Researcher: The target is a chemotaxis phosphatase CheX-like domain-containing protein from Pseudomonadota.

Target sequence: MIISPNARDSLERMAVQGLRDAFARPDGGLPDVARVDDPGQGAGSHMVVLMIVSNHLRLVMALHVPDTAASRAYFVPQGLPAGTAAERDRVFRDALSERGNMCCGMVNRALGRFFRHTGMSTPHTIDSRSGPHLRALPHQHLAHFELAAGDAVIVRASLCVDAHEPLDFDWHDEAPAETAGELELF

Starting minibinder sequence: MVVIIKVESAGNRIISAIVEDDDDPDKEYIILVTIGNSEGKITVSVSAADEDYKLLKLLSVVIDGNTITITFEDDDGDELIVIIKIKDDSN

Backbone model:
């Protein structure tokens, strides 16, 4: 079973858009998402994993987030009361899971245009030592991405796709509906 | 060595576990299991490795109703058996 070049590129575009949606800054700053060869790993990191399943494919996304002052400042809502270290860690992990849900929710909606009965898992925050095992799961496509804010890496993401049949489809990030109506007139 | 994992539902989920070897506390296994349920059909994707990220050999995956039995073999020839039990409360 193989994934066509169009389907491969479409899946990567979905993942990139999911990452942009999930990590857009409130002040309108747009993160840059770049394809990279290495998923990242290391001590002091968290990994949030989600899965989308249908009869046609199994898609896993993993978000590898370093636990640094920069990443905490990026993810944790401002103005929360100070608490114990355990309470702060729980807030951070919940924020990561919420961002994972946002990312994969977008991808799931995009896939729903082409596949019936897609279902998304809940997010699972796991030890980052599990990152290399994603490569061991059955797949026909594995891609890695990096999101950075200035000089700091905020997220490394992996897209791991196991196709149960040949996949061929073409997805692009669509223009707003009013723009589409105007184009129709021309 | 046998590891039993109970899950609350047959929904799509990811299971990760780090378990210490019964006989050697310096040795541990990292287990990753994905369970998919699409239109009632359960499918499973698995891997396991030691603490140095050396993959264990997958010997079998058996799905029998709500019980998933996964057998791995480490590089010493010892078996790691992972049993996942899905709660039986669906109509």
């Amino acid at each position: 079973m193989i994934i066509s070049p169009n389907a491969r590129d479409s899946l990567e575009r979905m993942a990139v858009q999911g990452l942009r949606d999930a990590f857009a800054r409130p002040d309108g700053g747009l993160p840059d998402v770049a394809r990279v060869d290495d998923p990242g790993q290391g001590a002091g990191s968290h990994m949030v994993v989600l899965m989308i399943v249908s009869n046609h494919l199994r898609l896993v996304m993993a978000l590898h987030v370093p636990d640094t002052a920069a990443s905490r400042a990026y993810f944790v809502p401002q103005g929360l009361p100070a608490g114990t270290a355990a309470e702060r860690d729980r807030v951070f992990r919940d924020a990561l899971s919420e961002r994972g849900n946002m990312c994969c929710g977008m991808v799931n909606r995009a896939l729903g245009r082409f596949f019936r009965h897609t279902g998304m898992s809940t997010p699972h925050t796991i030890d980052s030592r599990s990152g290399p095992h994603l490569r061991a799961l059955p797949h026909q496509h594995l891609a890695h991405f990096e999101l950075a804010a200035g000089d700091a890496v905020i997220v490394r993401a992996s897209l791991c796709v196991d196709a149960h049949e040949p996949l061929d489809f073409d997805w692009h990030d669509e223009a707003p509906a009013e723009t589409a109506g105007e184009l129709e007139l021309f | 060595m046998v590891v039993i994992i109970k899950v609350e539902s047959a929904g799509n989920r990811i299971i990760s576990a780090i378990v210490e070897d019964d006989d050697d506390p310096d040795k541990e296994y990292i287990i990753l299991v994905t369970i998919g349920n699409s239109e009632g059909k359960i499918t499973v994707s698995v891997s396991a490795a030691d603490e140095d990220y050396k993959l264990l050999k997958l010997l079998s995956v058996v799905i029998d109703g709500n019980t998933i039995t996964i057998t791995f073999e480490d590089d010493d020839g010892d078996e790691l058996i992972v049993i996942i039990k899905i709660k039986d409360d669906s109509n």

Every structure and outcome here is computed, and none comes from measurement.

What do the binder substitutions R13T and S16R do?

Modeller: They are predicted to be severely damaging, so the starting design remains the baseline. In the binder's second strand, Arg13 only grazes the target, while Ser16 rests against target Ile126 and hydrogen-bonds to Ser130. The variant has no reliable placement. Arginine may be too bulky for the serine's space, though either substitution could contribute.

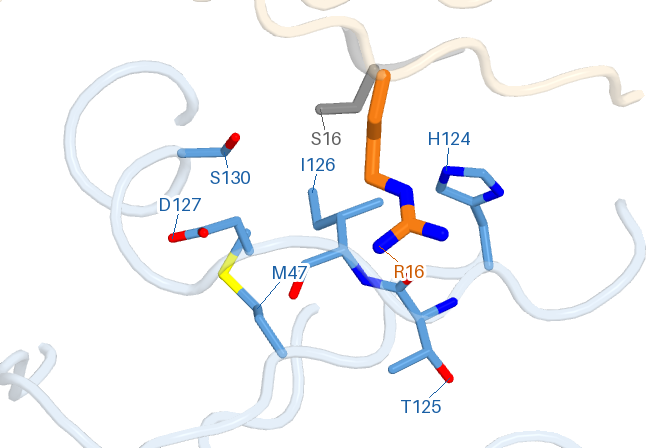
S16R overlaid on the baseline pose near target Ile126 and Ser130, with the old side chain gray, the new one orange and target residues blue. In every panel, a dashed line is a polar contact in that particular model; some don't hold up in repeat predictions, and the text doesn't count them.

Researcher: What about E39D with T67E?

Modeller: This pair is predicted to be tolerated, leaving the baseline as it is. The binder's loop residue Glu39 hydrogen-bonds to target Asn55 and lies against His117, whereas the shorter aspartate hardly reaches either. Position 67, in the sixth strand, makes no lasting contact either way. Target Arg58 also switches hydrogen-bond partners, from binder Thr43 to Ser45.

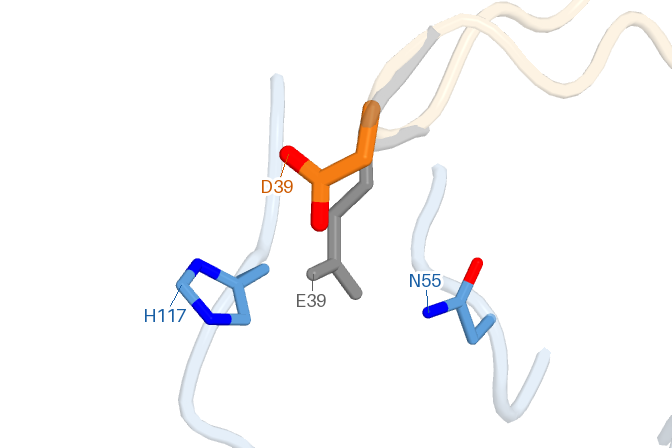
E39D beside target Asn55 and His117.

Researcher: And N12E together with R13E?

Modeller: The variant is predicted to be damaging. The binder's loop residue Asn12 sits against target Val53 and Ser121, while Arg13 brushes target Met51 and Ser121. With the glutamates, no dependable arrangement emerges. Negative charge may be poorly suited to this partly nonpolar patch.

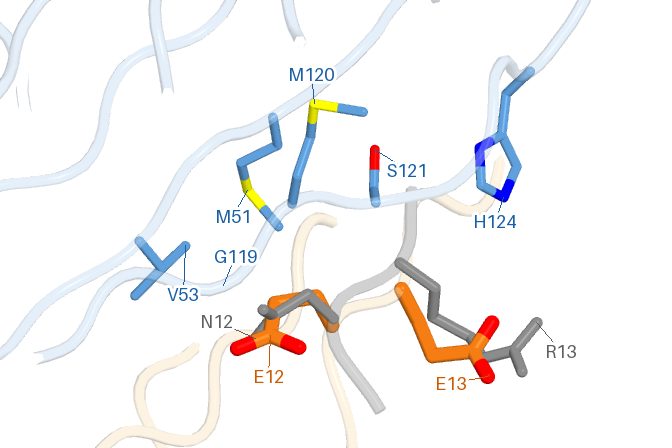
N12E and R13E near target Met51, Val53 and Ser121.

Researcher: How do V46G and S47A fare in the fourth strand?

Modeller: They are predicted to be advantageous, and both enter the baseline. Before and after, these positions only skim the target around Leu137. Binder Ser45 gains contact with target Pro138 and takes over Thr43's hydrogen bond to target Arg58. That handover also occurs in the E39D variant without benefit, so the contacts offer no clear explanation.

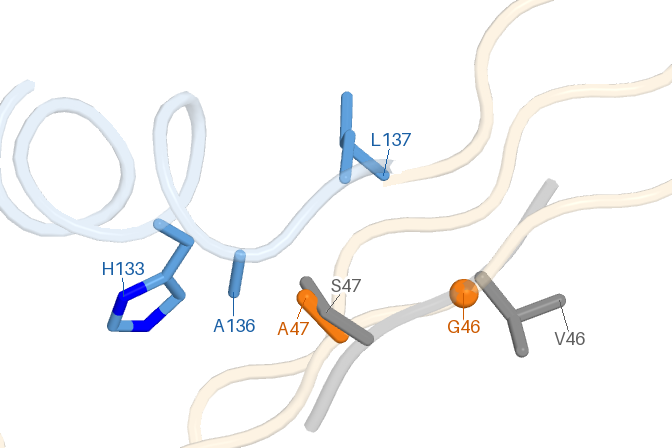
V46G and S47A near target His133, Ala136 and Leu137.

Researcher: What happens with N12M and E28R?

Modeller: The predicted effect is strongly damaging. Binder Glu28, in the third strand, forms a salt bridge with target Arg129, and binder Asn12 meets target Val53 and Ser121. The variant cannot be placed with confidence. Arginine at 28 would replace attraction with repulsion, a plausible cause, although methionine at 12 may also matter.

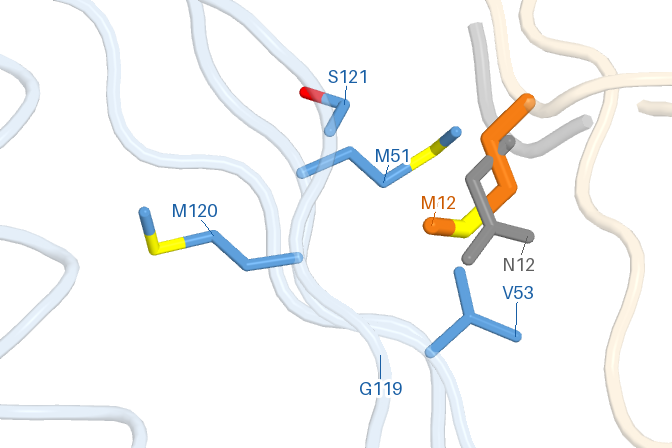
N12M near target Val53, Gly119 and Ser121.

Researcher: Suppose the third strand takes L32Y and S38T.

Modeller: That is predicted to be highly damaging. Binder Leu32 leans on target His133, and binder Ser38 touches target Ser54 while hydrogen-bonding to the backbone and side chain of Asn55. No trustworthy pose remains. Both replacements add bulk, so crowding is a reasonable guess at either site.

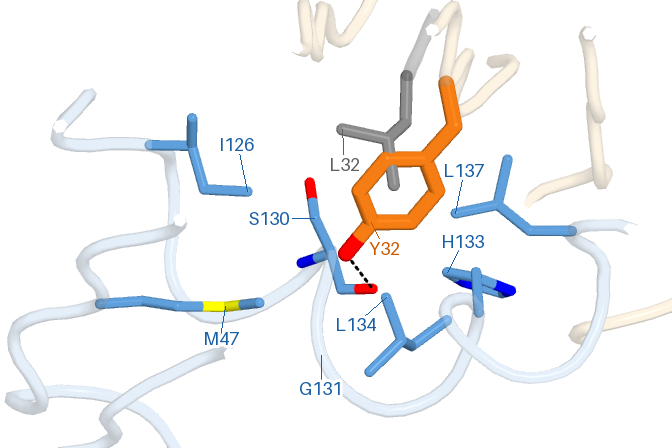
L32Y among target Ser130, His133, Leu134 and Leu137.

Researcher: What of I30Y with L32S, in the same strand?

Modeller: These too are predicted to be severely damaging. Binder Ile30 lies across Arg129, Ser130 and His133 of a target helix, and binder Leu32 shares the His133 contact. The variant's position is uncertain. Tyrosine may overfill one site while serine leaves the other short of nonpolar surface.

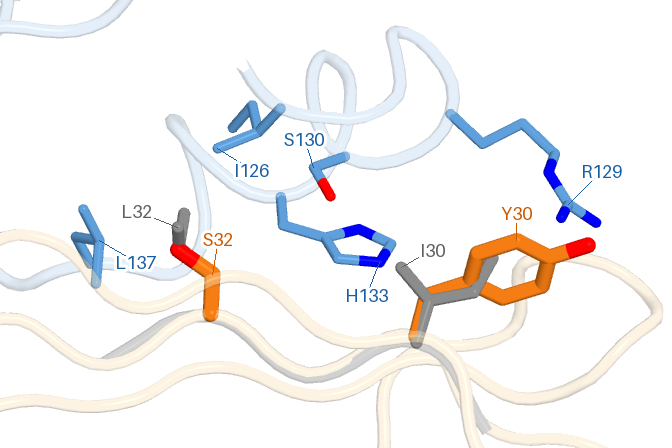
I30Y and L32S overlaid on the baseline pose by target Arg129, Ser130 and His133.

Researcher: How does I14L with L55E compare?

Modeller: The combination is predicted to be advantageous and becomes the baseline. In the second strand, binder Ile14 contacts target Val49, Leu50, Met51 and His124, with a backbone hydrogen bond to His124. Leucine instead meets Val49 and Val60. Loop position 55 touches target Ala136 with either side chain. Meanwhile, binder Thr34 gains contact with target Arg58 and Leu137, and binder Ala47 also settles against Leu137. The benefit may come from this broader repacking, and neither substitution can be credited alone.

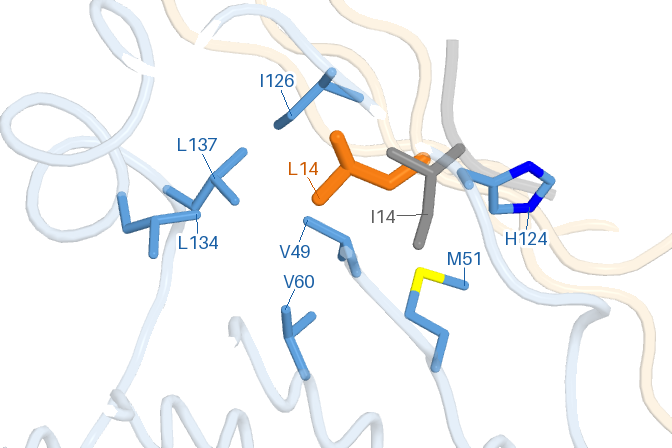
I14L among target Val49, Met51, Val60 and His124.

Researcher: What follows from R13H and L14K?

Modeller: A heavily damaging effect is predicted. In the baseline, binder Arg13 rests on target His124, and binder Leu14 on target Val49 and Val60. The variant finds no convincing fit. Burying lysine's charge between valines would probably be costly, though histidine's share is unresolved.

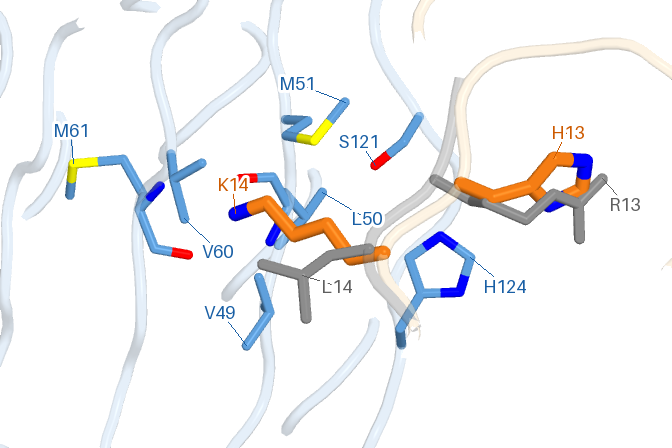
R13H and L14K overlaid on the baseline pose near target Val49, Val60 and His124.

Researcher: And R13D with A47E?

Modeller: This variant is also predicted to be severely damaging. Binder Ala47 nestles against target Ala136 and Leu137, which offer glutamate no charged partner, and aspartate at 13 might not reach target His124 as arginine does. Both explanations are inferences, since the modelled complex is unreliable.

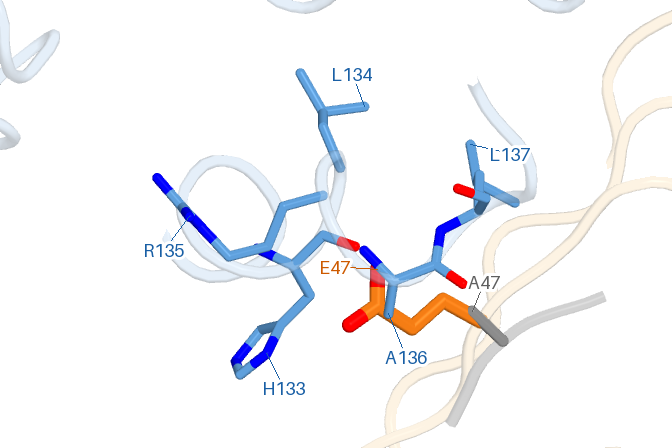
A47E overlaid on the baseline pose beside target Ala136 and Leu137.

Researcher: What do A47V and Y53D do?

Modeller: Together they are predicted to be advantageous, and both are carried forward. Binder Val47 keeps the contacts with target Ala136 and Leu137 while offering more nonpolar surface. In the binder's loop, Asp53 touches target His133 as tyrosine does, and adds a hydrogen bond to it. Either change could account for the gain, which comes even though binder Leu14 draws away from target Val49 and Val60, and binder Leu32 from target Leu137.

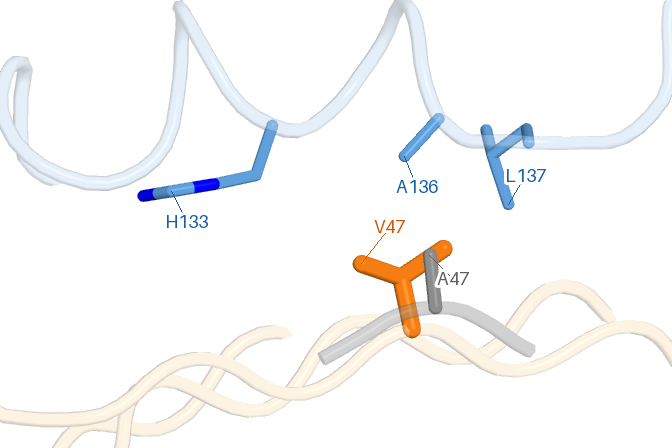
A47V beside target His133, Ala136 and Leu137.

Researcher: How about L14I with T34L?

Modeller: They are predicted to be tolerated, and the baseline stands. Where binder Leu14 now only grazes the target, isoleucine recovers its earlier contacts, including the backbone hydrogen bond to target His124. In the third strand, Leu34 keeps threonine's contacts with target Met51, Arg58 and Leu137 but lacks its hydrogen bond to Arg58. Binder Leu32 also loses target His133, so gains and losses may cancel.

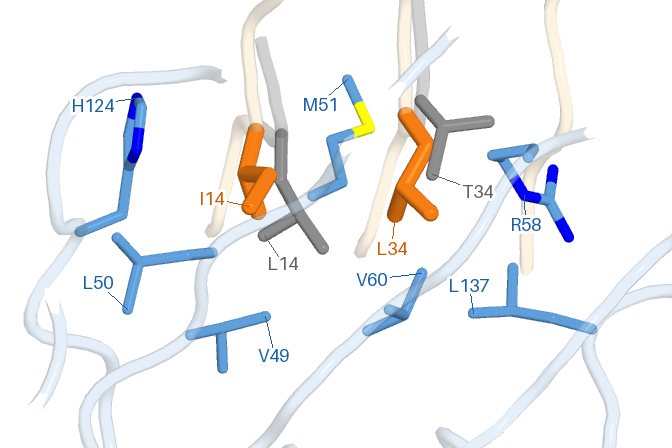
L14I and T34L near target Val49, Met51, Arg58 and His124.

Researcher: And if T34L comes with D53Y?

Modeller: That pairing is predicted to be tolerated as well, and is not adopted. Binder Leu34 again keeps the packing without the hydrogen bond. Binder Tyr53 stays against target His133, giving up aspartate's hydrogen bond there while its backbone bonds to target Arg135. Neither lost bond appears essential in this setting.

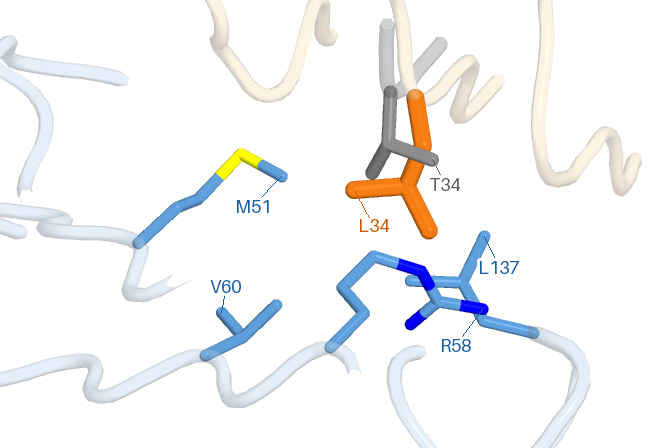
T34L among target Met51, Arg58, Val60 and Leu137.

Researcher: What about T34Q and D53T at those positions?

Modeller: Here the predicted effect is damaging. Binder Gln34 retains target Leu137 but loses Met51 and Arg58, and binder Thr53 has no stable contact in place of aspartate's bond to target His133. The whole binder shifts, and its Asn12 parts from target Gly119 and Ser121. Since leucine is tolerated at 34, lost packing there may matter more than the lost hydrogen bond, but position 53 could share the blame.

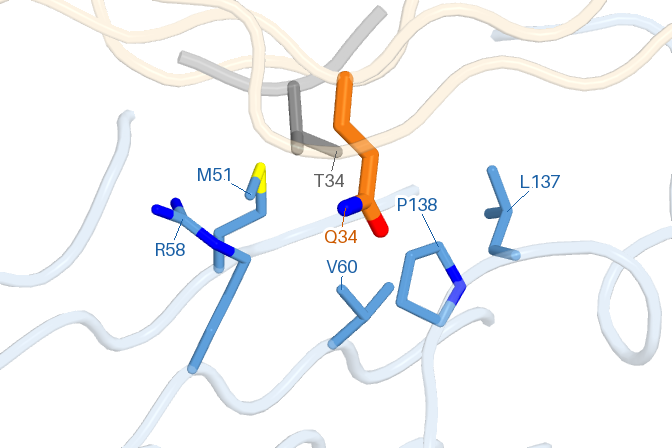
T34Q near target Met51, Arg58 and Leu137.

Researcher: How does the loop respond to D53Y with E55L?

Modeller: The pair is predicted to be damaging. In the baseline, binder Asp53 and Glu55 both hydrogen-bond to target His133. Tyrosine instead lies against target Pro132 and His133, and leucine against Ala136. This packing apparently does not make up for the polar contacts.

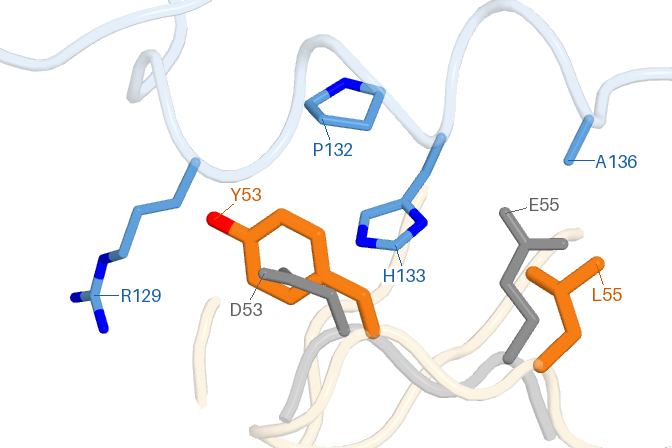
D53Y and E55L beside target Pro132, His133 and Ala136.

Researcher: And T34L with E55L?

Modeller: This variant is predicted to be tolerated, with no change of baseline. Binder Leu34 keeps threonine's packing without its hydrogen bond, and position 55 trades target His133 for Ala136. Binder Leu14 and Leu32 gain contact with target Val49 and Ser130, respectively. Asp53 remains, suggesting that one acidic residue near target His133 can suffice, although T34L accompanies both tolerated cases.

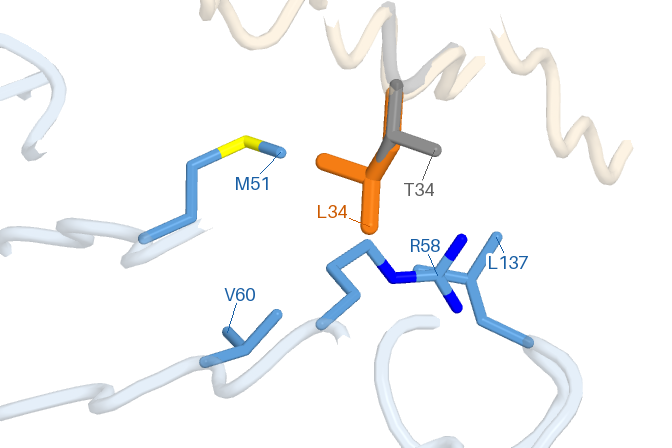
T34L beside target Met51, Arg58 and Leu137.

Researcher: Which design is best overall?

Modeller: It is the baseline reached with A47V and Y53D. Relative to the start it carries I14L, V46G, S47V, Y53D and L55E, a set predicted to be strongly advantageous.

Final sequence: MVVIIKVESAGNRLISAIVEDDDDPDKEYIILVTIGNSEGKITVSGVAADEDDKELKLLSVVIDGNTITITFEDDDGDELIVIIKIKDDSN

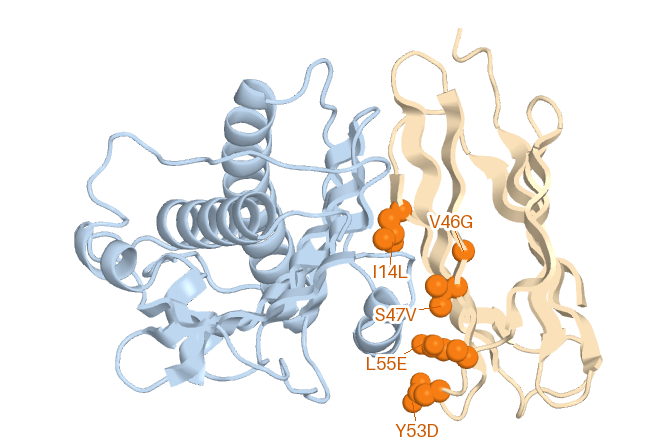
The whole final complex, with the target pale blue, the binder pale orange and side chains that differ from the start as orange spheres.

Researcher: What does this target want from a binder?

Modeller: The predictions favor a largely nonpolar sheet face with polar contacts around it. Aliphatic side chains at binder positions 30, 32 and 47 cover the target around His133, Leu134, Ala136 and Leu137. Binder position 34 suits threonine or leucine, spanning target Met51, Arg58 and Leu137, while position 14 accepts leucine or isoleucine.

Around that face, the favored design pairs binder Glu28 with target Arg129, binder Ser38 with target Asn55, and binder Asp53 and Glu55 with target His133. It also keeps the binder's compact Asn12 and Ser16.

Because the substitutions come in pairs, the cautions are tentative. The predictions argue against charge at binder positions 14 and 47, arginine at 16 or 28, acidic residues at 12 and 13, tyrosine at 30 or 32, and removing both acidic partners of target His133.